Editing a nanobody against a bacterial ACT domain-containing protein

The target is an ACT domain-containing protein from Pseudomonadota: MSSQEFSLLRLRVVADADPGVLARVLERFQNLNVLPRRVVAELGTTGMFHIQVDIATVPENTLTLIAAKLGQVPSIMNAYWHRT

The starting nanobody, numbered sequentially along the chain: QVQLQESGGGLVQAGGSLRLSCAASGRTFSIRRMGWFRKAPGKEREFVAAISLSGGITYYADSVKGRFAFSRDNAKNTVYLQMNSLKPEDTAVYYCVAYVQVPAGYSGVRPKEYWGQGTQVTVSS

Predicted structure:
Amino acid sequence: MSSQEFSLLRLRVVADADPGVLARVLERFQNLNVLPRRVVAELGTTGMFHIQVDIATVPENTLTLIAAKLGQVPSIMNAYWHRT
Amino acid sequence: QVQLQESGGGLVQAGGSLRLSCAASGRTFSIRRMGWFRKAPGKEREFVAAISLSGGITYYADSVKGRFAFSRDNAKNTVYLQMNSLKPEDTAVYYCVAYVQVPAGYSGVRPKEYWGQGTQVTVSS
Repeated sequence: MSSQEFSLLRLRVVADADPGVLARVLERFQNLNVLPRRVVAELGTTGMFHIQVDIATVPENTLTLIAAKLGQVPSIMNAYWHRT
Repeated sequence: QVQLQESGGGLVQAGGSLRLSCAASGRTFSIRRMGWFRKAPGKEREFVAAISLSGGITYYADSVKGRFAFSRDNAKNTVYLQMNSLKPEDTAVYYCVAYVQVPAGYSGVRPKEYWGQGTQVTVSS
């Protein structure tokens, strides 16, 4: 039978060890009045900060724009999304 | 594409100082984070330091904290690693690395890394 799993969109951000970057990422969803299903943030041993945000309720084209805007932040090296 | 050229390595006595430079050329506008790694004989390559594009965020390995200072001159596309209070265990080939922004529209792609050829630092007793 087909899976009953909800399809989530996953935003991934790779950044410098910038204390403000998680807040900047989450602000994008606050501005949309969207509650992420899951947020994971991990600081790696080289000071690279990895953020994952799982979302069910954002149109894909909107998430594309969010990723593009985040990619303009100097402390962010990459921001992209994919389906889970 | 990005090319990196390190300079400033050499032989120095313990307690001394050196300043490493890494000059970037090519598509330098895409460079964000810059870093230094080092490789000593018989050891795995280890992280030394990283600096953000703005230069306002630095991150250091514990072994070099307080002794090394990383700075950035974006007008010259050059980064500097000031190494003070050098110890024999700092002896290594030092590599500069640049992390570039992934262009919009490319999903699933990790940031590209560009590495320099390395510069030898030797700290004698």

All structures and binding outcomes here are computed, not measured.

The first mutant carries I57R, in the binder's CDR2, where Ile57 rests against the target's Ala17 and Asp18. Its predicted affinity comes out behind the starting design's. The arginine only grazes Ala17 and forms no salt bridge with Asp18, so a compact hydrophobic side chain probably suits this spot better. The start remains the working design.

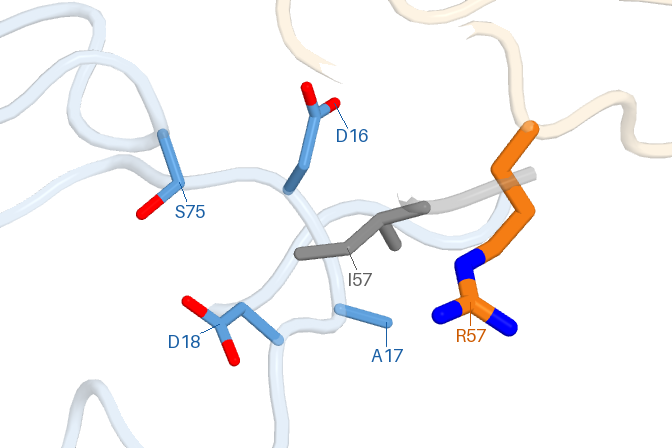
I57R near the target's Asp16, Ala17 and Asp18, with the old side chain in gray, the new one in orange and target residues in blue. Each close-up shows one of several predicted models, with close polar atoms joined by dashes; the discussion ignores those that don't recur across predictions.

Next, R32G comes paired with A50L. The binder's Arg32, in CDR1, hydrogen-bonds to the target backbone at Gly71, Val73 and Ile76 and lies against Met77, while Ala50 in CDR2 just brushes the target's Thr46. What the pair does is sharply reduce predicted binding. The mutant has no reliable pose. Glycine cannot replace arginine's hydrogen bonds and leucine may crowd its neighbors, but their effects can't be separated.

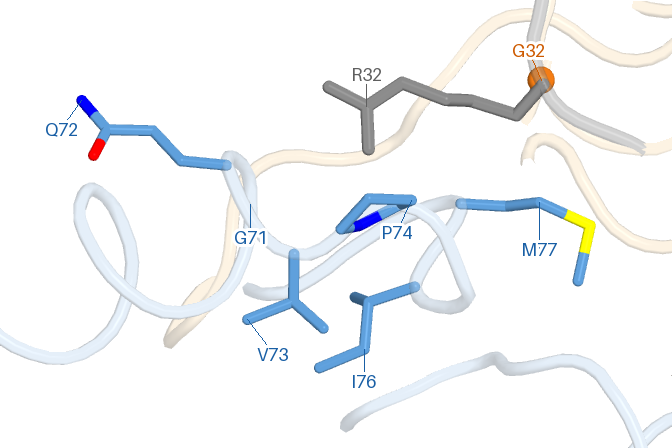
R32G, overlaid on the earlier pose, beside the target's Gly71, Val73, Ile76 and Met77.

R32K changes the same backbone-binding arginine on its own, keeping the positive charge. This mutant is predicted to perform far worse than the working design. Again no dependable pose emerges. Lysine's single amino group may be unable to bridge the backbone oxygens that arginine's broad tip reaches, at least with the rest of the binder as it stands.

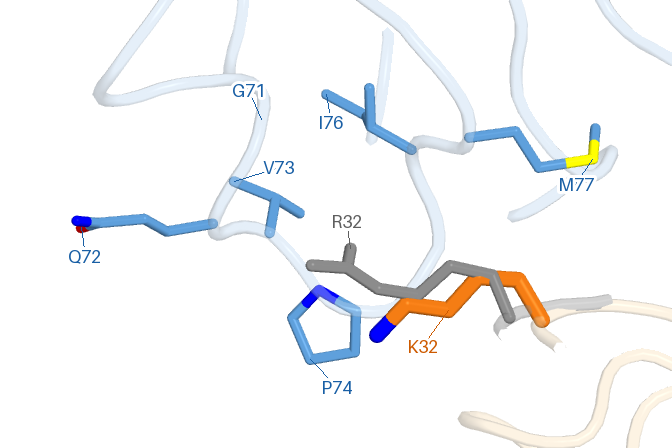
R32K with the target's stretch from Gly71 to Pro74, plus Ile76 and Met77.

I51H replaces a CDR2 isoleucine that has only a glancing contact with the target's Asp16. With this edit, the modelled interaction should weaken greatly. His51 makes no lasting contact, and the binder's Arg32 loses its backbone hydrogen bonds. Isoleucine here usually faces into the nanobody fold, so histidine may disturb the support beneath the loops.

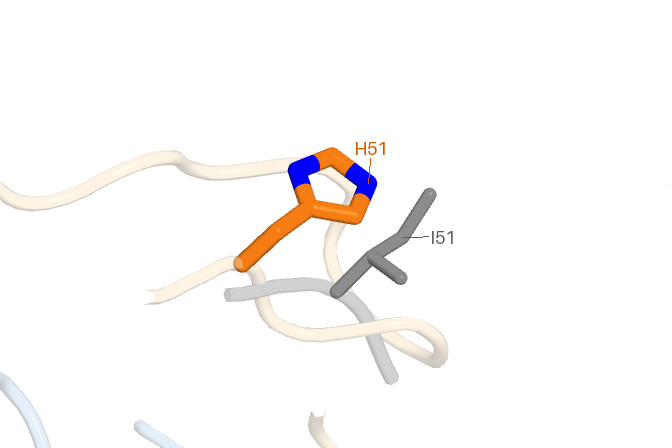
I51H, with no target residue close enough to be drawn.

Another mutant combines R33W and V102T. Arg33, in CDR1, forms a salt bridge with the target's Asp16, hydrogen-bonds to the backbone of Thr46 and Gly47, and leans on Met48 and Met77. Val102, in CDR3, touches the target's Asn78. After these edits, the binder is predicted to hold on about as tightly as before. In a shifted pose, Trp33 keeps the Thr46 bond and both methionine contacts, and Thr102's backbone bonds to Asn78. The salt bridge therefore looks dispensable, though one edit could be offsetting the other. Neither is kept.

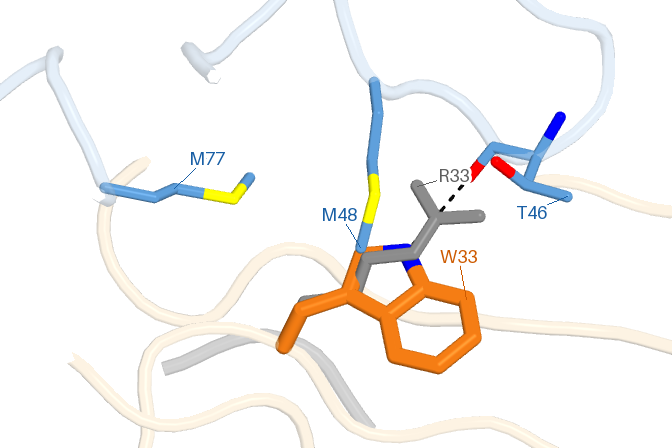
R33W by the target's Thr46, Met48 and Met77, with the old binder overlaid on the new pose.

R32Y and Q101L together alter the binder's Arg32 and its CDR3 residue Gln101, both of which hydrogen-bond to the backbone of the target's Gly71. In the prediction, this form performs much worse than the working design. It finds no convincing pose. Leucine's side chain cannot hydrogen-bond and tyrosine offers just a hydroxyl, so the target's backbone may be left short of partners. Either edit could be responsible.

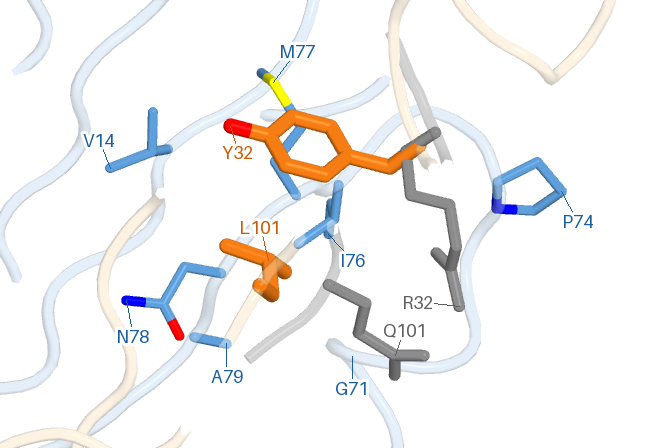
R32Y and Q101L, overlaid on the earlier pose, near the target's Gly71, Ile76, Met77 and Asn78.

R32K now returns alongside P111L. Arg32 holds the target's Gly71, Val73 and Ile76, and Pro111 in CDR3 sits against its Val14, Met77 and Asn78. The mutant's computed affinity comes out ahead, making it the working design.

The pose shifts. Lys32 bonds to the backbone of Pro74 and Ile76, while Leu111 contacts Met77 and Asn78 and adds a backbone hydrogen bond to Asn78. The target's Asp16 trades its salt bridge with Arg33 for hydrogen bonds from the binder's Ser52 and Ser54. Since R32K alone fared so poorly, P111L is what makes the difference when lysine is present. Removing proline's rigid ring may let CDR3 settle into a pose that suits lysine.

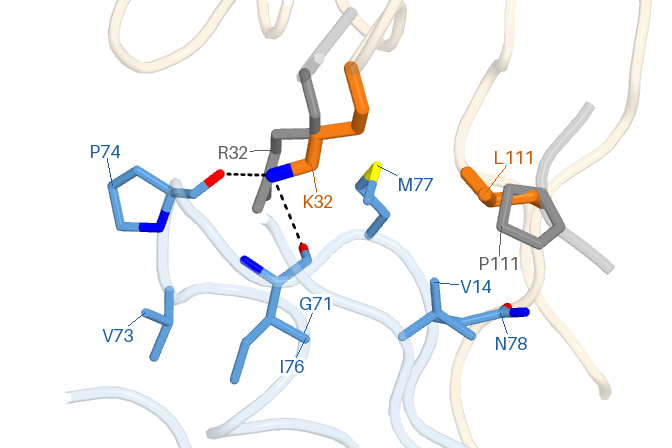
R32K and P111L around the target's Pro74, Ile76, Met77 and Asn78.

R110F changes a CDR3 arginine that lies against Tyr80, on a target strand. What this edit does is boost predicted binding, and it is carried forward. Phe110 keeps the Tyr80 contact, where a ring is plausibly a better partner than a flexible, charged chain. Leu111 gives up its bond to Asn78, but the binder's Tyr106 now reaches the target's Glu60, Asn61 and Trp81, so some of the gain may come from the loop resettling.

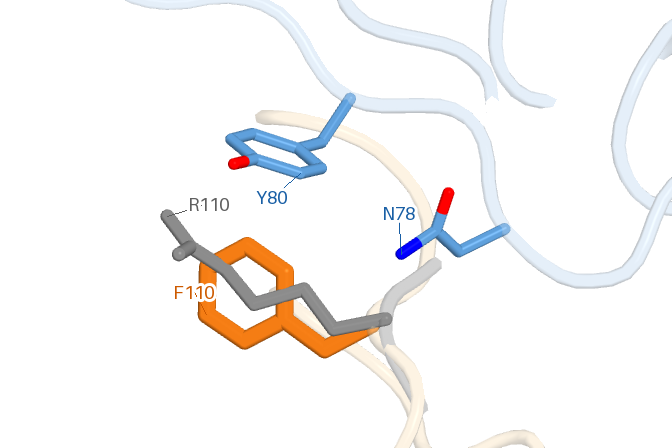
R110F beside the target's Asn78 and Tyr80.

K32M swaps the binder's lysine, bonded to the backbone of the target's Pro74 and Ile76, for an uncharged chain of similar length. The mutant is expected to perform far worse than the working design. Met32 keeps no stable contact with the target. Length alone seems insufficient, probably because the backbone oxygens of this loop need a hydrogen-bond donor.

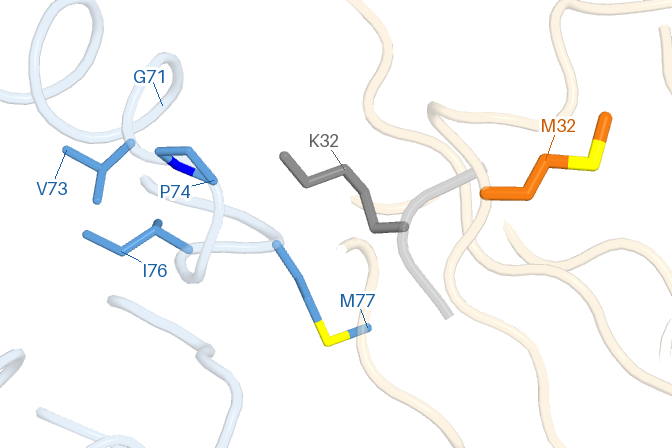
K32M facing the target's Pro74, Ile76 and Met77.

Q101Y replaces the CDR3 glutamine, which by now bonds to the target backbone at Gly71 and Met77. With this edit, predicted binding weakens a great deal. Tyr101 merely skims Met77, and the binder's Tyr106 and Ser107 lose hydrogen bonds to the target's Trp81. Arg33 regains its salt bridge, evidently without making up the loss. A slim amide probably fits along this backbone where a bulky ring cannot.

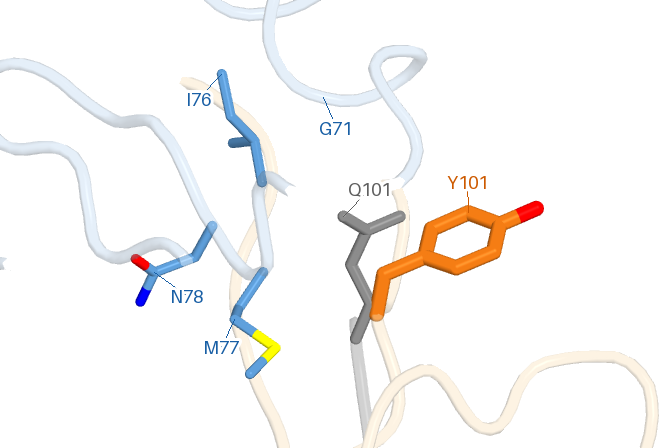
Q101Y among the target's Gly71, Ile76, Met77 and Asn78.

Y99K and F110L change two CDR3 rings at once: Tyr99, which contacts the target's Met48, and Phe110, which contacts its Tyr80. After these edits, the modelled binder holds on far more loosely. No trustworthy pose is found. Lysine puts a charge beside a greasy methionine, and leucine offers Tyr80 less flat surface, but the blame can't be assigned to one.

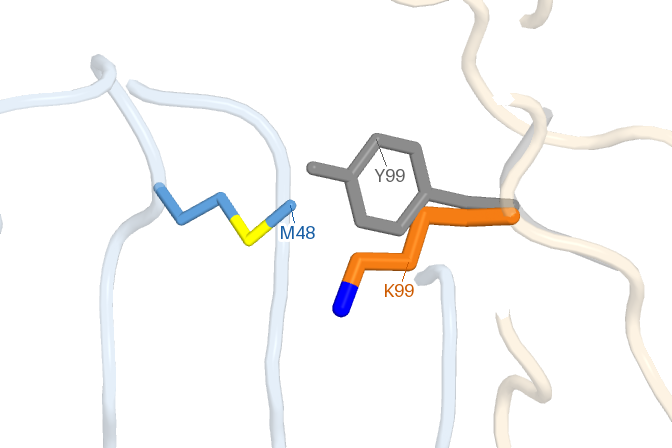
Y99K, overlaid on the earlier pose, next to the target's Met48.

G108N adds a side chain to a CDR3 glycine that lightly touches the target's Ala67, Ala79 and Tyr80. This form is predicted to perform worse than the working design. Asn108 only brushes Tyr80, and farther away the binder's Lys32 loses its backbone bonds. Glycine's small size or flexibility may be what lets the loop lie close between the target's helix and strand.

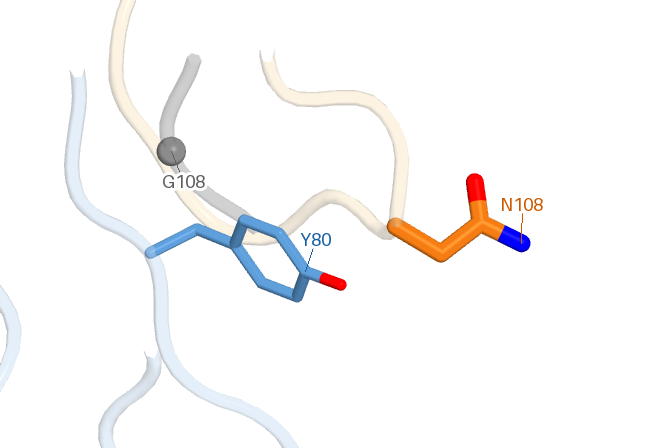
G108N near the target's Tyr80, with the old binder overlaid on the new pose.

L111I exchanges the binder's leucine, which nestles against the target's Met77 and Asn78, for its isomer. The computed affinity comes out behind the working design's. Ile111 touches the same residues, so the local contacts don't explain the drop. The binder's Ser107 does lose a bond to the target's Trp81, hinting that branching next to the backbone alters the loop's shape.

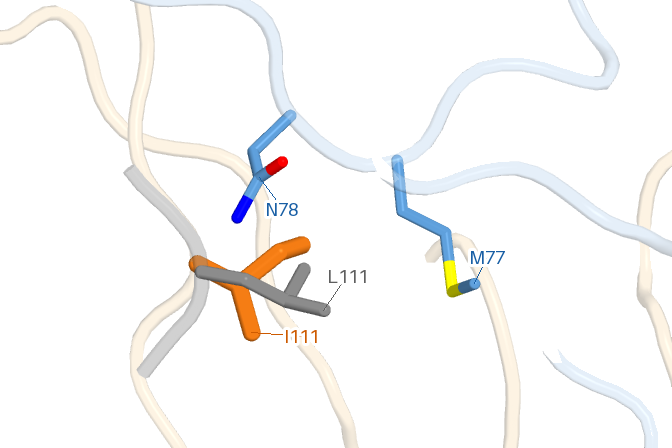
L111I against the target's Met77 and Asn78.

S52G removes the CDR2 hydroxyl that hydrogen-bonds to the target's Asp16. What the edit does is reduce predicted binding. Gly52 is left with only a faint contact to the aspartate. The likely cost is the loss of a small, well-placed donor for that exposed carboxylate.

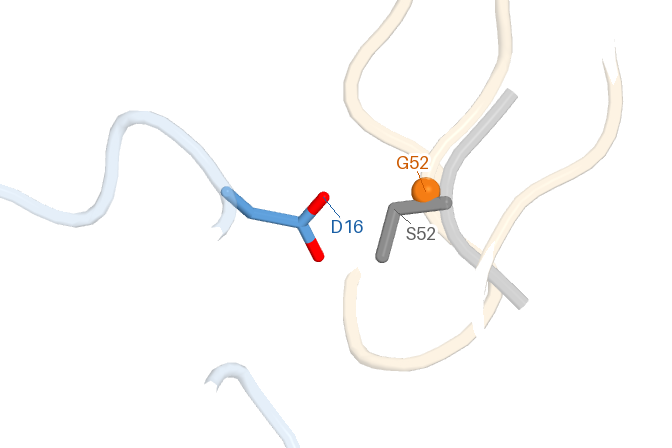
S52G beside the target's Asp16.

S107N alters a CDR3 serine that bonds to the backbone of the target's Trp81 through both its own backbone and its side chain. The mutant is predicted to perform on par with the working design. Asn107 keeps both kinds of bond, which may explain the tie, although the binder's Tyr106 loses contacts with the target's Glu60, Asn61 and Thr64. The edit is not kept.

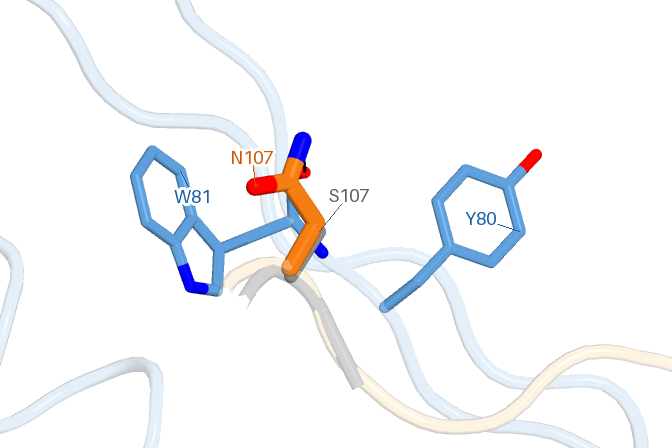
S107N alongside the target's Tyr80 and Trp81.

R33N shortens the CDR1 arginine, which in the working design bonds to the backbone of the target's Thr46 and lies across Met48 and Met77. With this edit, the modelled interaction should weaken markedly. Asn33 retains only the Met77 contact. Tryptophan kept all of these contacts in the earlier double mutant, so reach and bulk probably matter more here than charge.

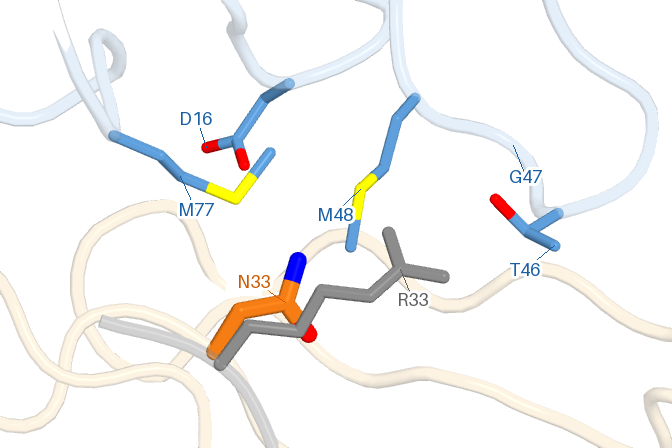
R33N with the target's Asp16, Thr46, Met48 and Met77.

S107F puts a ring in place of the binder's Ser107, the residue bonded to the backbone of the target's Trp81. After this edit, the binder is predicted to hold on more tightly, and the mutant becomes the working design. Phe107 gives up the side-chain hydrogen bond but keeps the one between backbones and presses against Trp81. Neighboring Tyr106 loses some contacts and gains a hydrogen bond to the target's Glu60. Covering the tryptophan seems to be worth more than the polar contact that serine or asparagine provides.

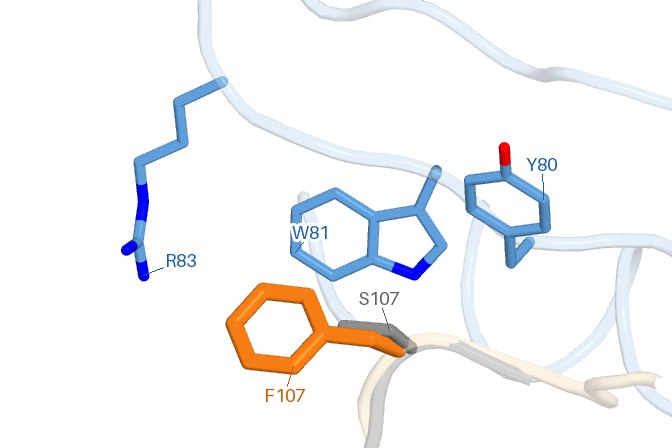
S107F near the target's Tyr80, Trp81 and Arg83.

The best design overall carries R32K, S107F, R110F and P111L. It has a confidently modelled interface and is predicted to bind far better than the start.

Its sequence is: QVQLQESGGGLVQAGGSLRLSCAASGRTFSIKRMGWFRKAPGKEREFVAAISLSGGITYYADSVKGRFAFSRDNAKNTVYLQMNSLKPEDTAVYYCVAYVQVPAGYFGVFLKEYWGQGTQVTVSS

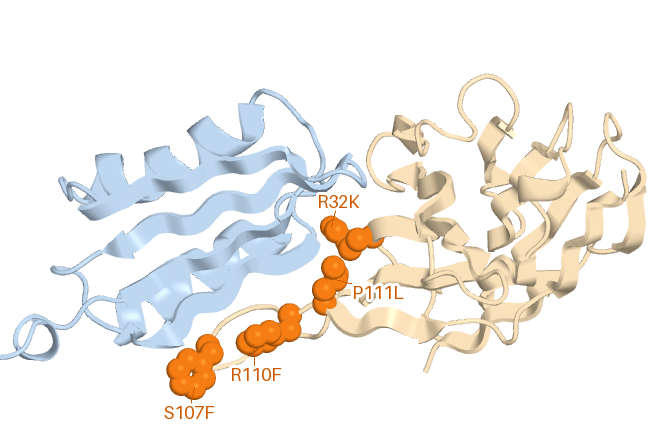
The final complex, with the target in pale blue, the binder in pale orange and side chains that differ from the start as orange spheres.

The predictions favor a binder that lays CDR3 along the target strand from Met77 to Trp81. The binder's Phe107 and Val109 pair with the backbone of Trp81 and Ala79, while Tyr106 reaches Glu60 on the nearby helix. Aromatic rings at binder positions 107 and 110 suit the target's Trp81 and Tyr80. Glycine is preferred to asparagine at 108, and leucine to isoleucine at 111, where it also outdoes proline when Lys32 is present.

The target's exposed backbone from Gly71 to Met77 calls for flexible hydrogen-bond donors: glutamine at binder position 101, and at 32 either arginine, as in the start, or lysine accompanied by Leu111. Position 33 appears to need a large side chain that bonds to Thr46 and covers Met48 and Met77, with the binder's Tyr99 also resting on Met48. The target's Asp16 is served by the small hydroxyls of Ser52 and Ser54, and a salt bridge to it is not required.

The predictions argue against a nonpolar residue at binder position 32, a short one at 33, a bulky ring at 101 and glycine at 52. They also favor keeping isoleucine over histidine at 51 and over arginine at 57.